The target is a PqqD family protein from Sphingomonadales.

Target sequence: MKQIANDRKITKSGNHVETLVDDEIVLMHIDSGKFFSLSETSRRMWELLGEHDTLPSLVDAMAAEYEVKRGQCEAELTSVLLDLQERTLVTVS

Starting nanobody, numbered sequentially along the chain: QVQLVESGGGLVQPGRSLRLSCAASGYIFIMNSKAWYRQAPGKQRELVASIASLRTPKYADSVKGRFTISRDNGKNTVYLQMNSLKPEDTAVYYCNVGRGRYWGQGTQVTVSS

Predicted starting complex, target first:
């Protein structure tokens, strides 16, 4: 299973244009022209990436807001962040 | 042009299984809530199963233990595994993303001997 080391920095890549439509963030990836929808928990995660640039910090913030077990939150966030990295919407360095 | 397309429906005998798929196009959905609803003739549309990030999946009482909702984020797809099907499960099944925001056109499931 792929992991994200706790000391790596997770940042938005800047390879996108984003806009808010009602309660949904729609991202357009510049190079591919693909559209992504973030709403509910994924929208909040995206907003928190501006304030939290490590996995532990982001997990702490999300788990606190959603009253979910930390282990589940870490597993789900790791999965989505690796997916976003593969899609070049975030960088992990 | 967001589209949700259901597949996997059909006519089956009681006690058999079906696996429904819902493929999304137009948008790639990141952690958005996903659900399956169904509607039998003359009845209101009812929630069958839902899955949301950071939450336990929910099921209608009538399908608990028989149906399982799952998702593959990499494929932008949500599934419904339906085991031990009963005639009462006969309905059009609809895929939903975003708590009612996006809907598919439905796939017919008919359970009959």
């Amino acid at each position: 299973m792929k992991q994200i080391a706790n000391d790596r920095k997770i940042t938005k890549s800047g390879n996108h244009v984003e806009t808010l439509v009602d309660d949904e963030i729609v991202l357009m990836h510049i190079d591919s022209g693909k559209f992504f929808s973030l709403s509910e928990t994924s929208r909040r995660m995206w907003e928190l990436l501006g304030e939290h640039d490590t996995l532990p910090s982001l997990v702490d913030a999300m788990a606190a807001e959603y009253e979910v077990k930390r282990g589940q939150c870490e597993a789900e966030l790791t999965s989505v962040l690796l997916d976003l990295q593969e899609r070049t919407l975030v960088t992990v360095s | 042009q967001v589209q949700l397309v259901e597949s996997g429906g059909g006519l089956v005998q009681p006690g058999r299984s079906l696996r429904l798929s819902c493929a999304a196009s137009g948008y790639i959905f990141i952690m958005n809530s996903k659900a399956w609803y169904r509607q039998a003739p003359g009845k209101q549309r009812e929630l069958v199963a839902s899955i949301a990030s950071l939450r336990t999946p929910k099921y209608a009482d009538s399908v608990k233990g028989r149906f399982t909702i799952s998702r593959d984020n990499g494929k932008n797809t949500v599934y419904l595994q339906m085991n031990s099907l009963k005639p009462e499960d006969t309905a059009v099944y609809y895929c939903n993303v975003g708590r009612g925001r996006y809907w598919g056109q439905g796939t017919q499931v008919t359970v009959s001997s």

All structures and binding effects described here are computed predictions, not measurements.

## Round 1: S33Q, G98P and R101T

With S33Q, G98P and R101T in place, the binder is predicted to fall far short of the reference, the best design so far and at present the starting sequence. In the reference, binder S33 hydrogen-bonds to target E40, G98 only grazes it, and R101 forms salt bridges with target D22 and E24. The variant has no reliable pose. Removing a positive charge beside an acidic loop may contribute, but the three effects cannot be separated.

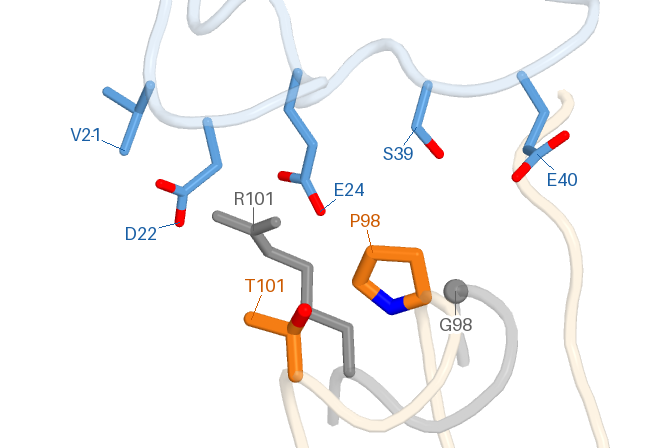
R101T and G98P near target D22, E24 and E40, with old side chains gray, new ones orange and target residues blue. Each close-up shows one of several predicted models, with close polar atoms joined by dashes; the description keeps to bonds found in a majority of the models.

## Round 2: S33N, L54T and R99G

The S33N, L54T and R99G variant is predicted to show much weaker binding than the reference. Binder L54, in CDR2, originally rests against target T41, Y66, C73 and E76, while S33 and R99 both engage target E40. Threonine offers less nonpolar surface, and glycine cannot keep the salt bridge of R99. Either loss could matter, though the variant cannot be placed with confidence.

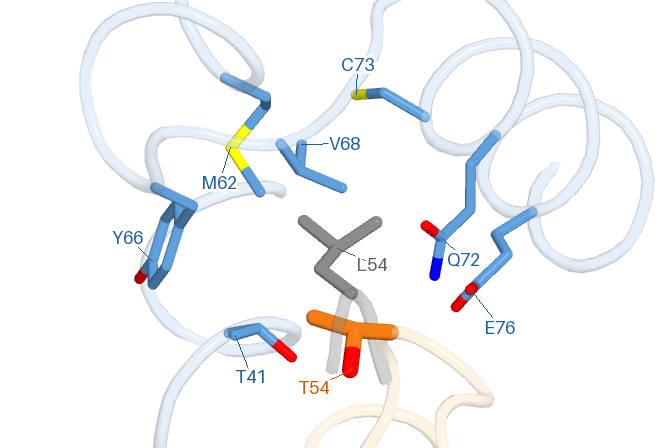
L54T laid onto the earlier pose, near target T41, Y66, C73 and E76.

## Round 3: N32Y

For N32Y, in CDR1, we would expect weaker binding than the reference's. Asparagine hydrogen-bonds to target S37 and S39. Tyrosine bonds to E24 and S37 instead and lies against both, as well as L38 and S39. The extra contact apparently does not make up for losing a compact side chain that links both serines.

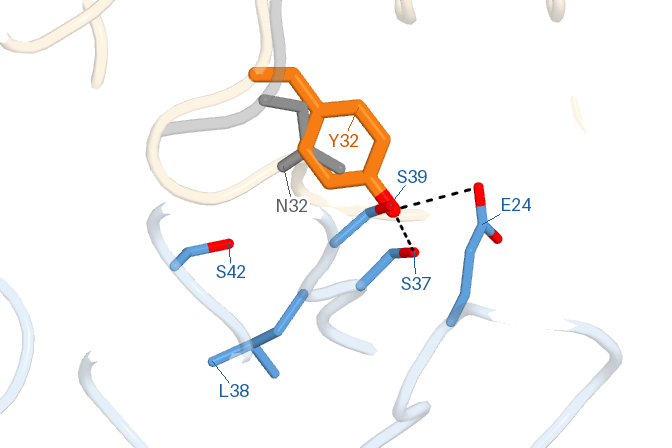
N32Y beside target E24, S37, L38 and S39.

## Round 4: L54F

When binding is modelled for L54F, the replacement helps. Phenylalanine keeps leucine's contacts with target T41, Y66, C73 and E76, including the backbone hydrogen bond to E76, and also reaches M62, V68 and L77. The larger ring probably fills this mostly hydrophobic pocket more completely. This variant becomes the reference.

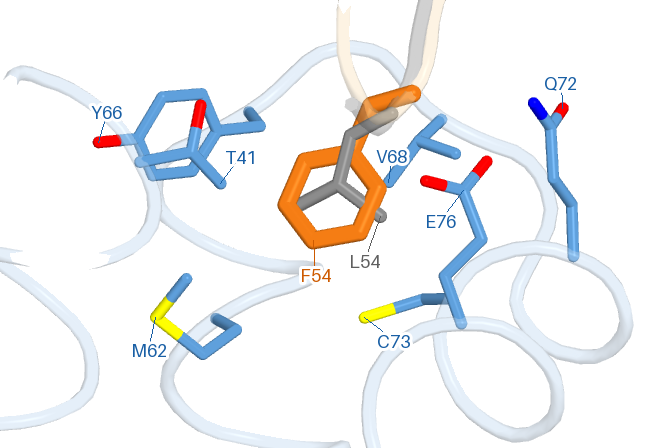
L54F among target T41, M62, Y66, V68, C73 and E76.

## Round 5: F54H

Introduce F54H and the result is a steep decline in predicted binding. No dependable pose emerges. Histidine is also aromatic, but it is smaller and more polar, which likely suits target M62, V68 and L77 poorly.

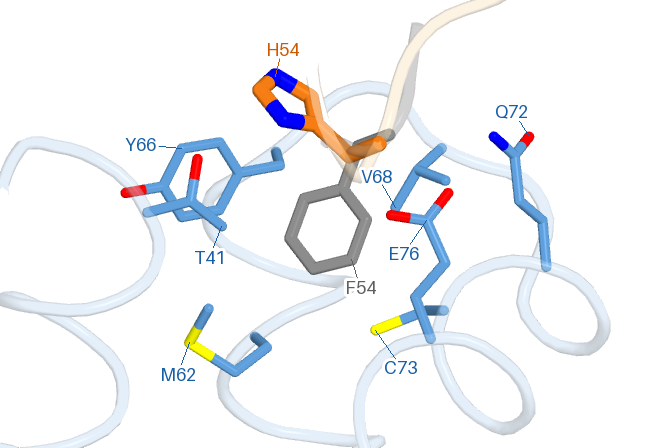
F54H laid onto the earlier pose, near target M62, Y66 and V68.

## Round 6: G98D

With G98D in CDR3, the binder appears in the model to outbind the reference. Glycine makes no lasting contact, whereas aspartate hydrogen-bonds to target S39, despite lying near the like charges of E24 and E40. Binder R101 trades its salt bridge with target D22 for a bond to that residue's backbone, and binder M31 loses contact with target T41. The bond to S39 plausibly outweighs the repulsion, and D98 joins F54 in the reference.

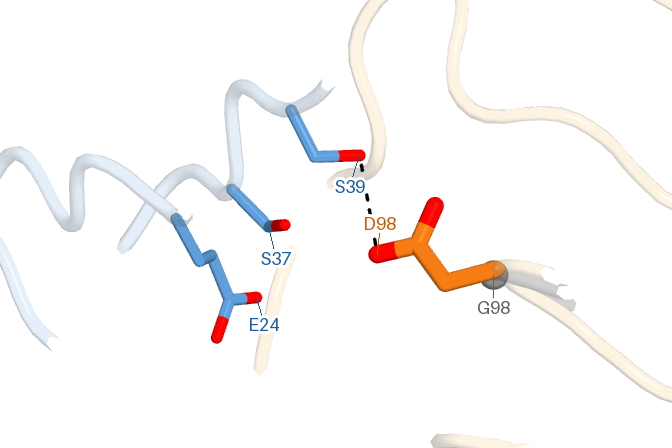
G98D beside target E24, S37 and S39.

## Round 7: S53V

The S53V variant is predicted to bind far more weakly than the reference. Valine sits against target T41 just as serine does, while in another loop binder R101 loses its salt bridge with target E24. The local contacts do not explain so large a drop.

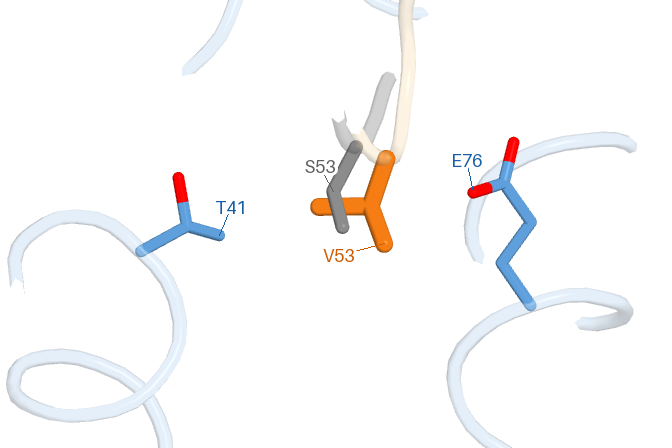
S53V near target T41 and E76.

## Round 8: Y27S

For Y27S, we would expect binding to be much weaker than the reference's. This CDR1 tyrosine covers V26, F35 and S37 on the target's strands. Serine is probably too small to replace that broad contact, and the variant's position on the target becomes uncertain.

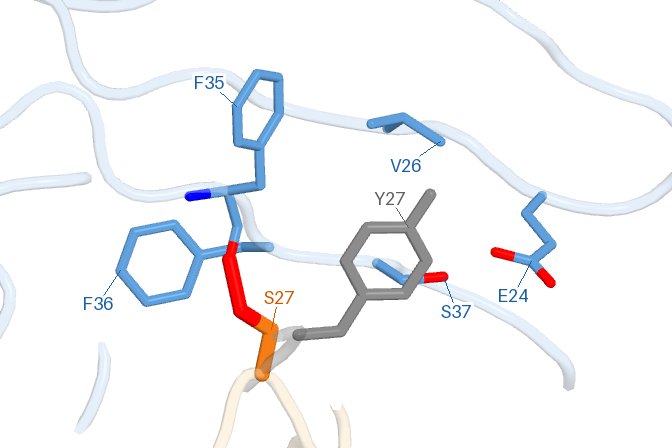
Y27S near target V26, F35 and S37.

## Round 9: F54L

Modelling F54L shows a severe loss of binding. Leucine yields no trustworthy pose here, although it does in the starting design, which differs only in having G98. The ring's reach to target M62, V68 and L77 again seems important, and the benefit of D98 may depend on it.

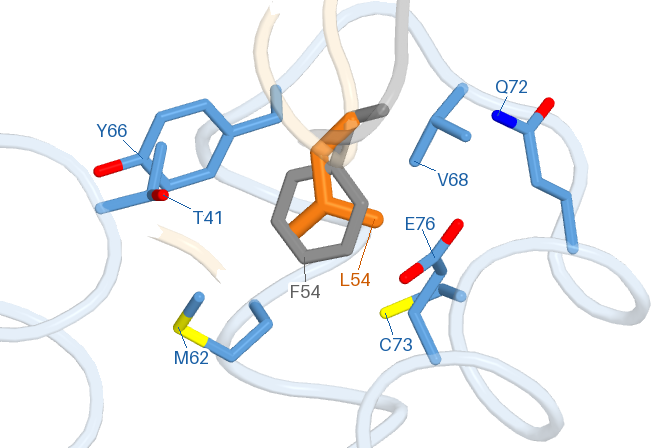
F54L among target T41, M62, Y66 and V68.

## Round 10: F29Y

Introduce F29Y and predicted binding falls sharply. Both rings rest on target S37, and the added hydroxyl gains no hydrogen bond to the target. In CDR3, binder R101 loses its bond to the backbone of target D22, and binder Y102 no longer presses against target E24. Why one hydroxyl costs so much is unclear.

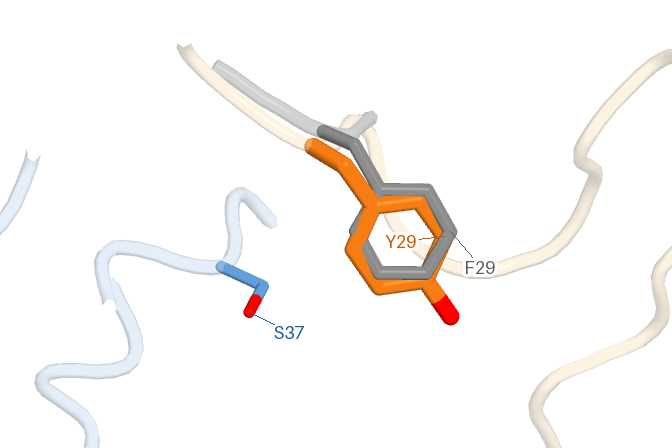
F29Y beside target S37.

## Round 11: D98N

With D98N in place, the binder is predicted to roughly match the reference. Asparagine keeps the hydrogen bond to target S39 and removes the like charge near E24 and E40. Among other shifts, binder R101 regains its salt bridge with target D22, and binder I30 loses contact with target L38. The tie suggests that the hydrogen bond matters more than the charge. The reference keeps D98.

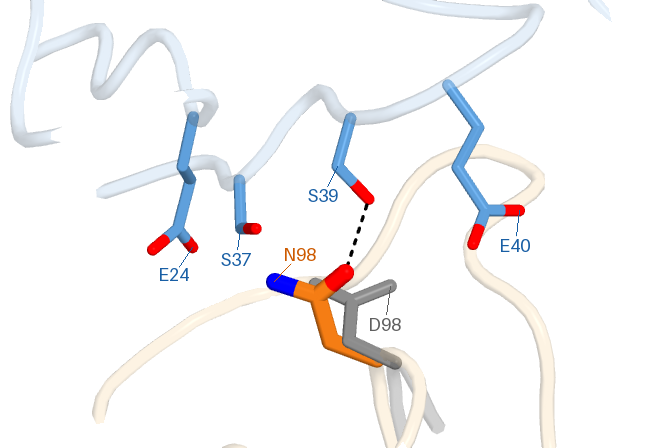
D98N near target E24, S39 and E40.

## Round 12: D98Y

The D98Y variant is predicted to show weaker binding than the reference. Tyrosine lies against target E24, S39 and E40 but makes no hydrogen bond to S39, and binder R101 loses some contact with target D22 and E24. This supports the idea that position 98 favors a short polar partner for S39.

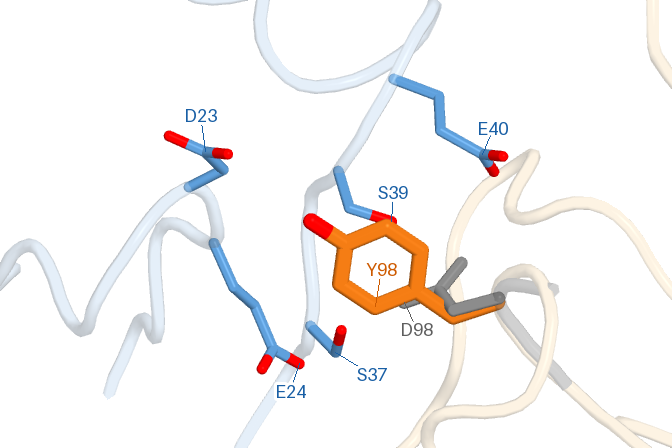
D98Y near target E24, S39 and E40.

## Round 13: S53R

For S53R, the expected binding is far weaker than the reference's. Serine sits against target T41, whereas arginine only brushes T41 and E76, forming no salt bridge with the latter. Binder R101 gains a salt bridge with target D23 but gives up its bonds to D22 and E24. The new charge seems to earn nothing while the contacts of CDR3 are disturbed.

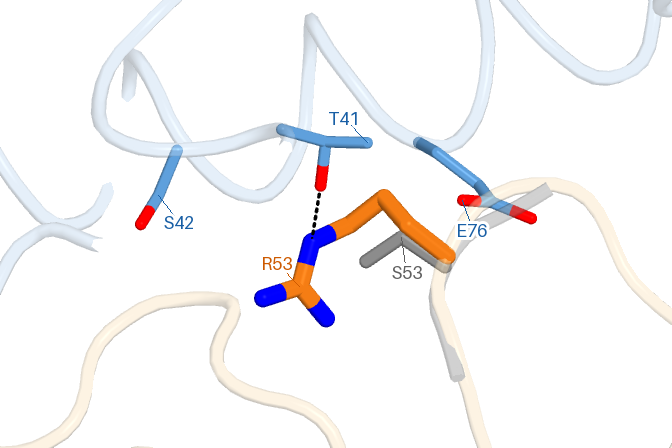
S53R near target T41, S42 and E76.

## Round 14: F54V

Binding is modelled for F54V, and it suffers badly. The variant finds no convincing pose. Valine is hydrophobic but presumably too short to span the pocket from target T41 to M62 and V68. Together with histidine and leucine, it suggests that this site needs both size and nonpolar character.

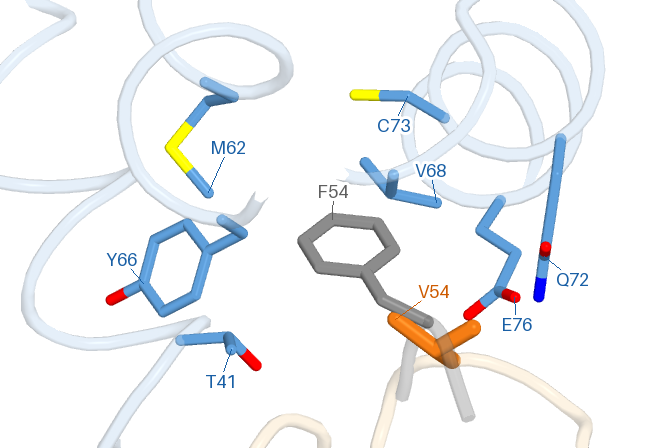
F54V laid onto the earlier pose, near target T41, M62, Y66 and V68.

## Round 15: M31F, S33I and S53M

Introduce M31F, S33I and S53M, and predicted binding improves. Binder position 31 moves from target S42 and V80 to S79 and V80, and M53 keeps serine's contact with target T41 while extending to V80. I33 gives up the hydrogen bond to target E40 and hardly meets it. Elsewhere, the changes include a new backbone hydrogen bond between binder framework residue N73 and target R87.

Better nonpolar coverage of target V80 is a plausible explanation, since methionine reaches it where valine and arginine do not. No replacement is tested alone, however, so none can take the credit. All three enter the reference.

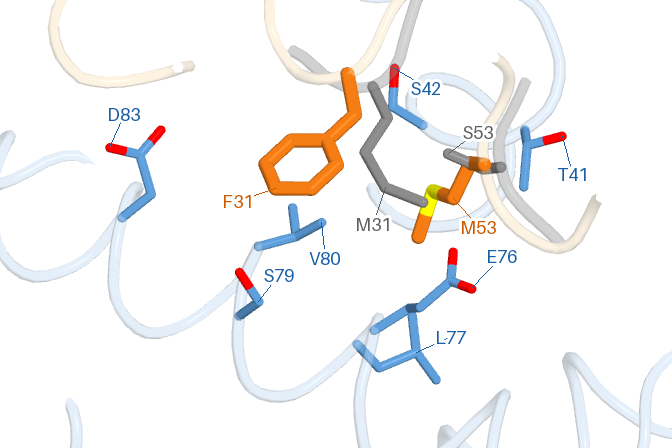
M31F and S53M near target T41, S42, S79 and V80.

## Round 16: D98Y, R101K and Y102V

With D98Y, R101K and Y102V in place, the binder is predicted to underperform the reference by a wide margin. Y98 touches target E24 and hydrogen-bonds to D23 instead of S39. K101 pairs with target D22 instead of E24, and V102 loses both the hydrogen bond and the close contact that tyrosine makes with E24. Losing the polar bonds to E24 and S39 together is a likely cause, and new bonds from binder N32 and R71 apparently do not compensate.

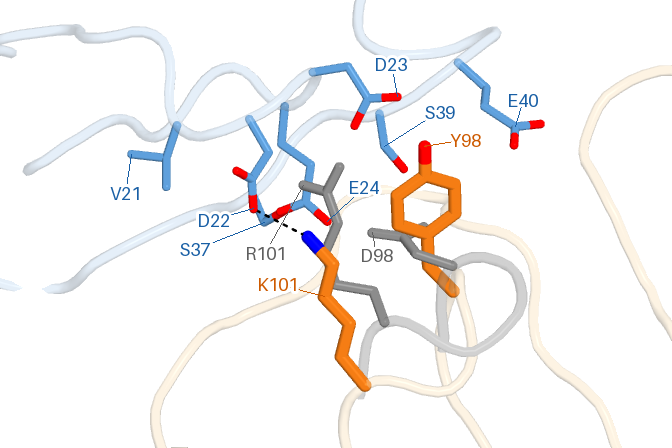
D98Y and R101K near target D22, D23, E24 and S39.

## Round 17: N32S, M53H and D98G

The N32S, M53H and D98G variant is expected to bind much more weakly than the reference. Binder N32 and D98 both hydrogen-bond to target S39 in the reference, N32 also bonds to S37, and M53 covers target T41 and V80. The variant has no well-defined pose. The replacements may weaken both patches at once, but their individual shares are unknown.

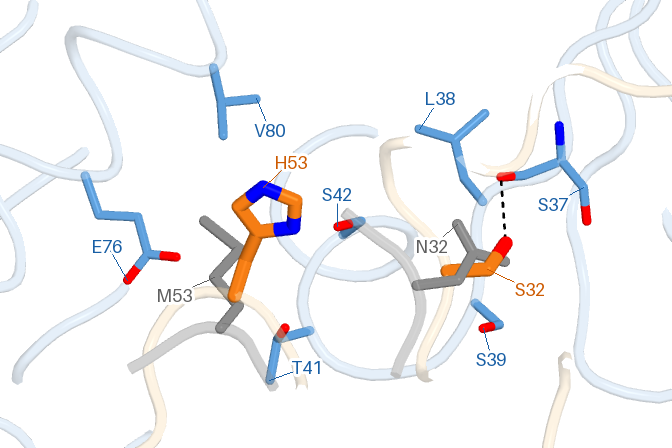
M53H and N32S near target S37, S39, T41 and V80.

## The final design

The best design comes from round 15. It carries M31F, S33I, S53M, L54F and G98D, has a confidently modelled interface, and is predicted to bind far better than the starting nanobody.

Final sequence: QVQLVESGGGLVQPGRSLRLSCAASGYIFIFNIKAWYRQAPGKQRELVASIAMFRTPKYADSVKGRFTISRDNGKNTVYLQMNSLKPEDTAVYYCNVDRGRYWGQGTQVTVSS

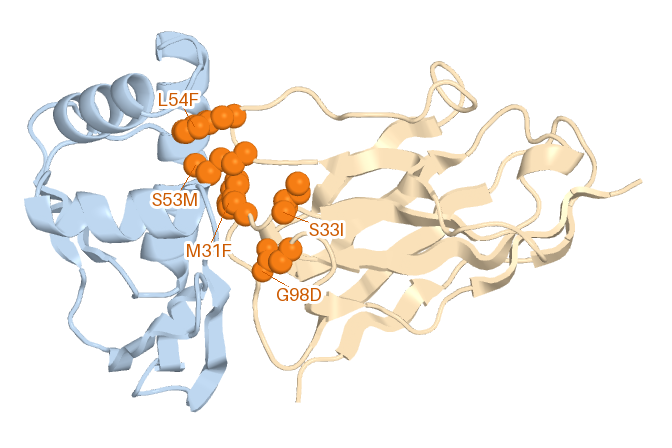
The final complex, with the target pale blue, the binder pale orange and the side chains that differ from the start as orange spheres.

## What the target wants from a binder

The predictions favor a large nonpolar ring at binder position 54, filling the pocket around target M62, Y66, V68 and L77. Histidine, leucine and valine all fare much worse there. Binder F31 and M53 add hydrophobic cover over target V80, though they are supported only as a set with I33.

In CDR1, the backbone of binder I28 and I30 pairs with the target strand at F35 and S37. Around that pairing, the predictions favor keeping Y27 over target V26 and F35, and F29 against target S37. Target S39 appears to want short polar partners: asparagine at binder position 32, and aspartate or asparagine at 98. In CDR3, binder R99 and R101 supply positive charge to target E40 and E24, and binder Y102 hydrogen-bonds to E24, although these three are only ever replaced in combinations.

The predictions argue against tyrosine at binder positions 29, 32 and 98, valine or arginine at 53, and serine at 27. Added bulk seems to pay in the hydrophobic pocket, while around target S39 it risks displacing useful hydrogen bonds.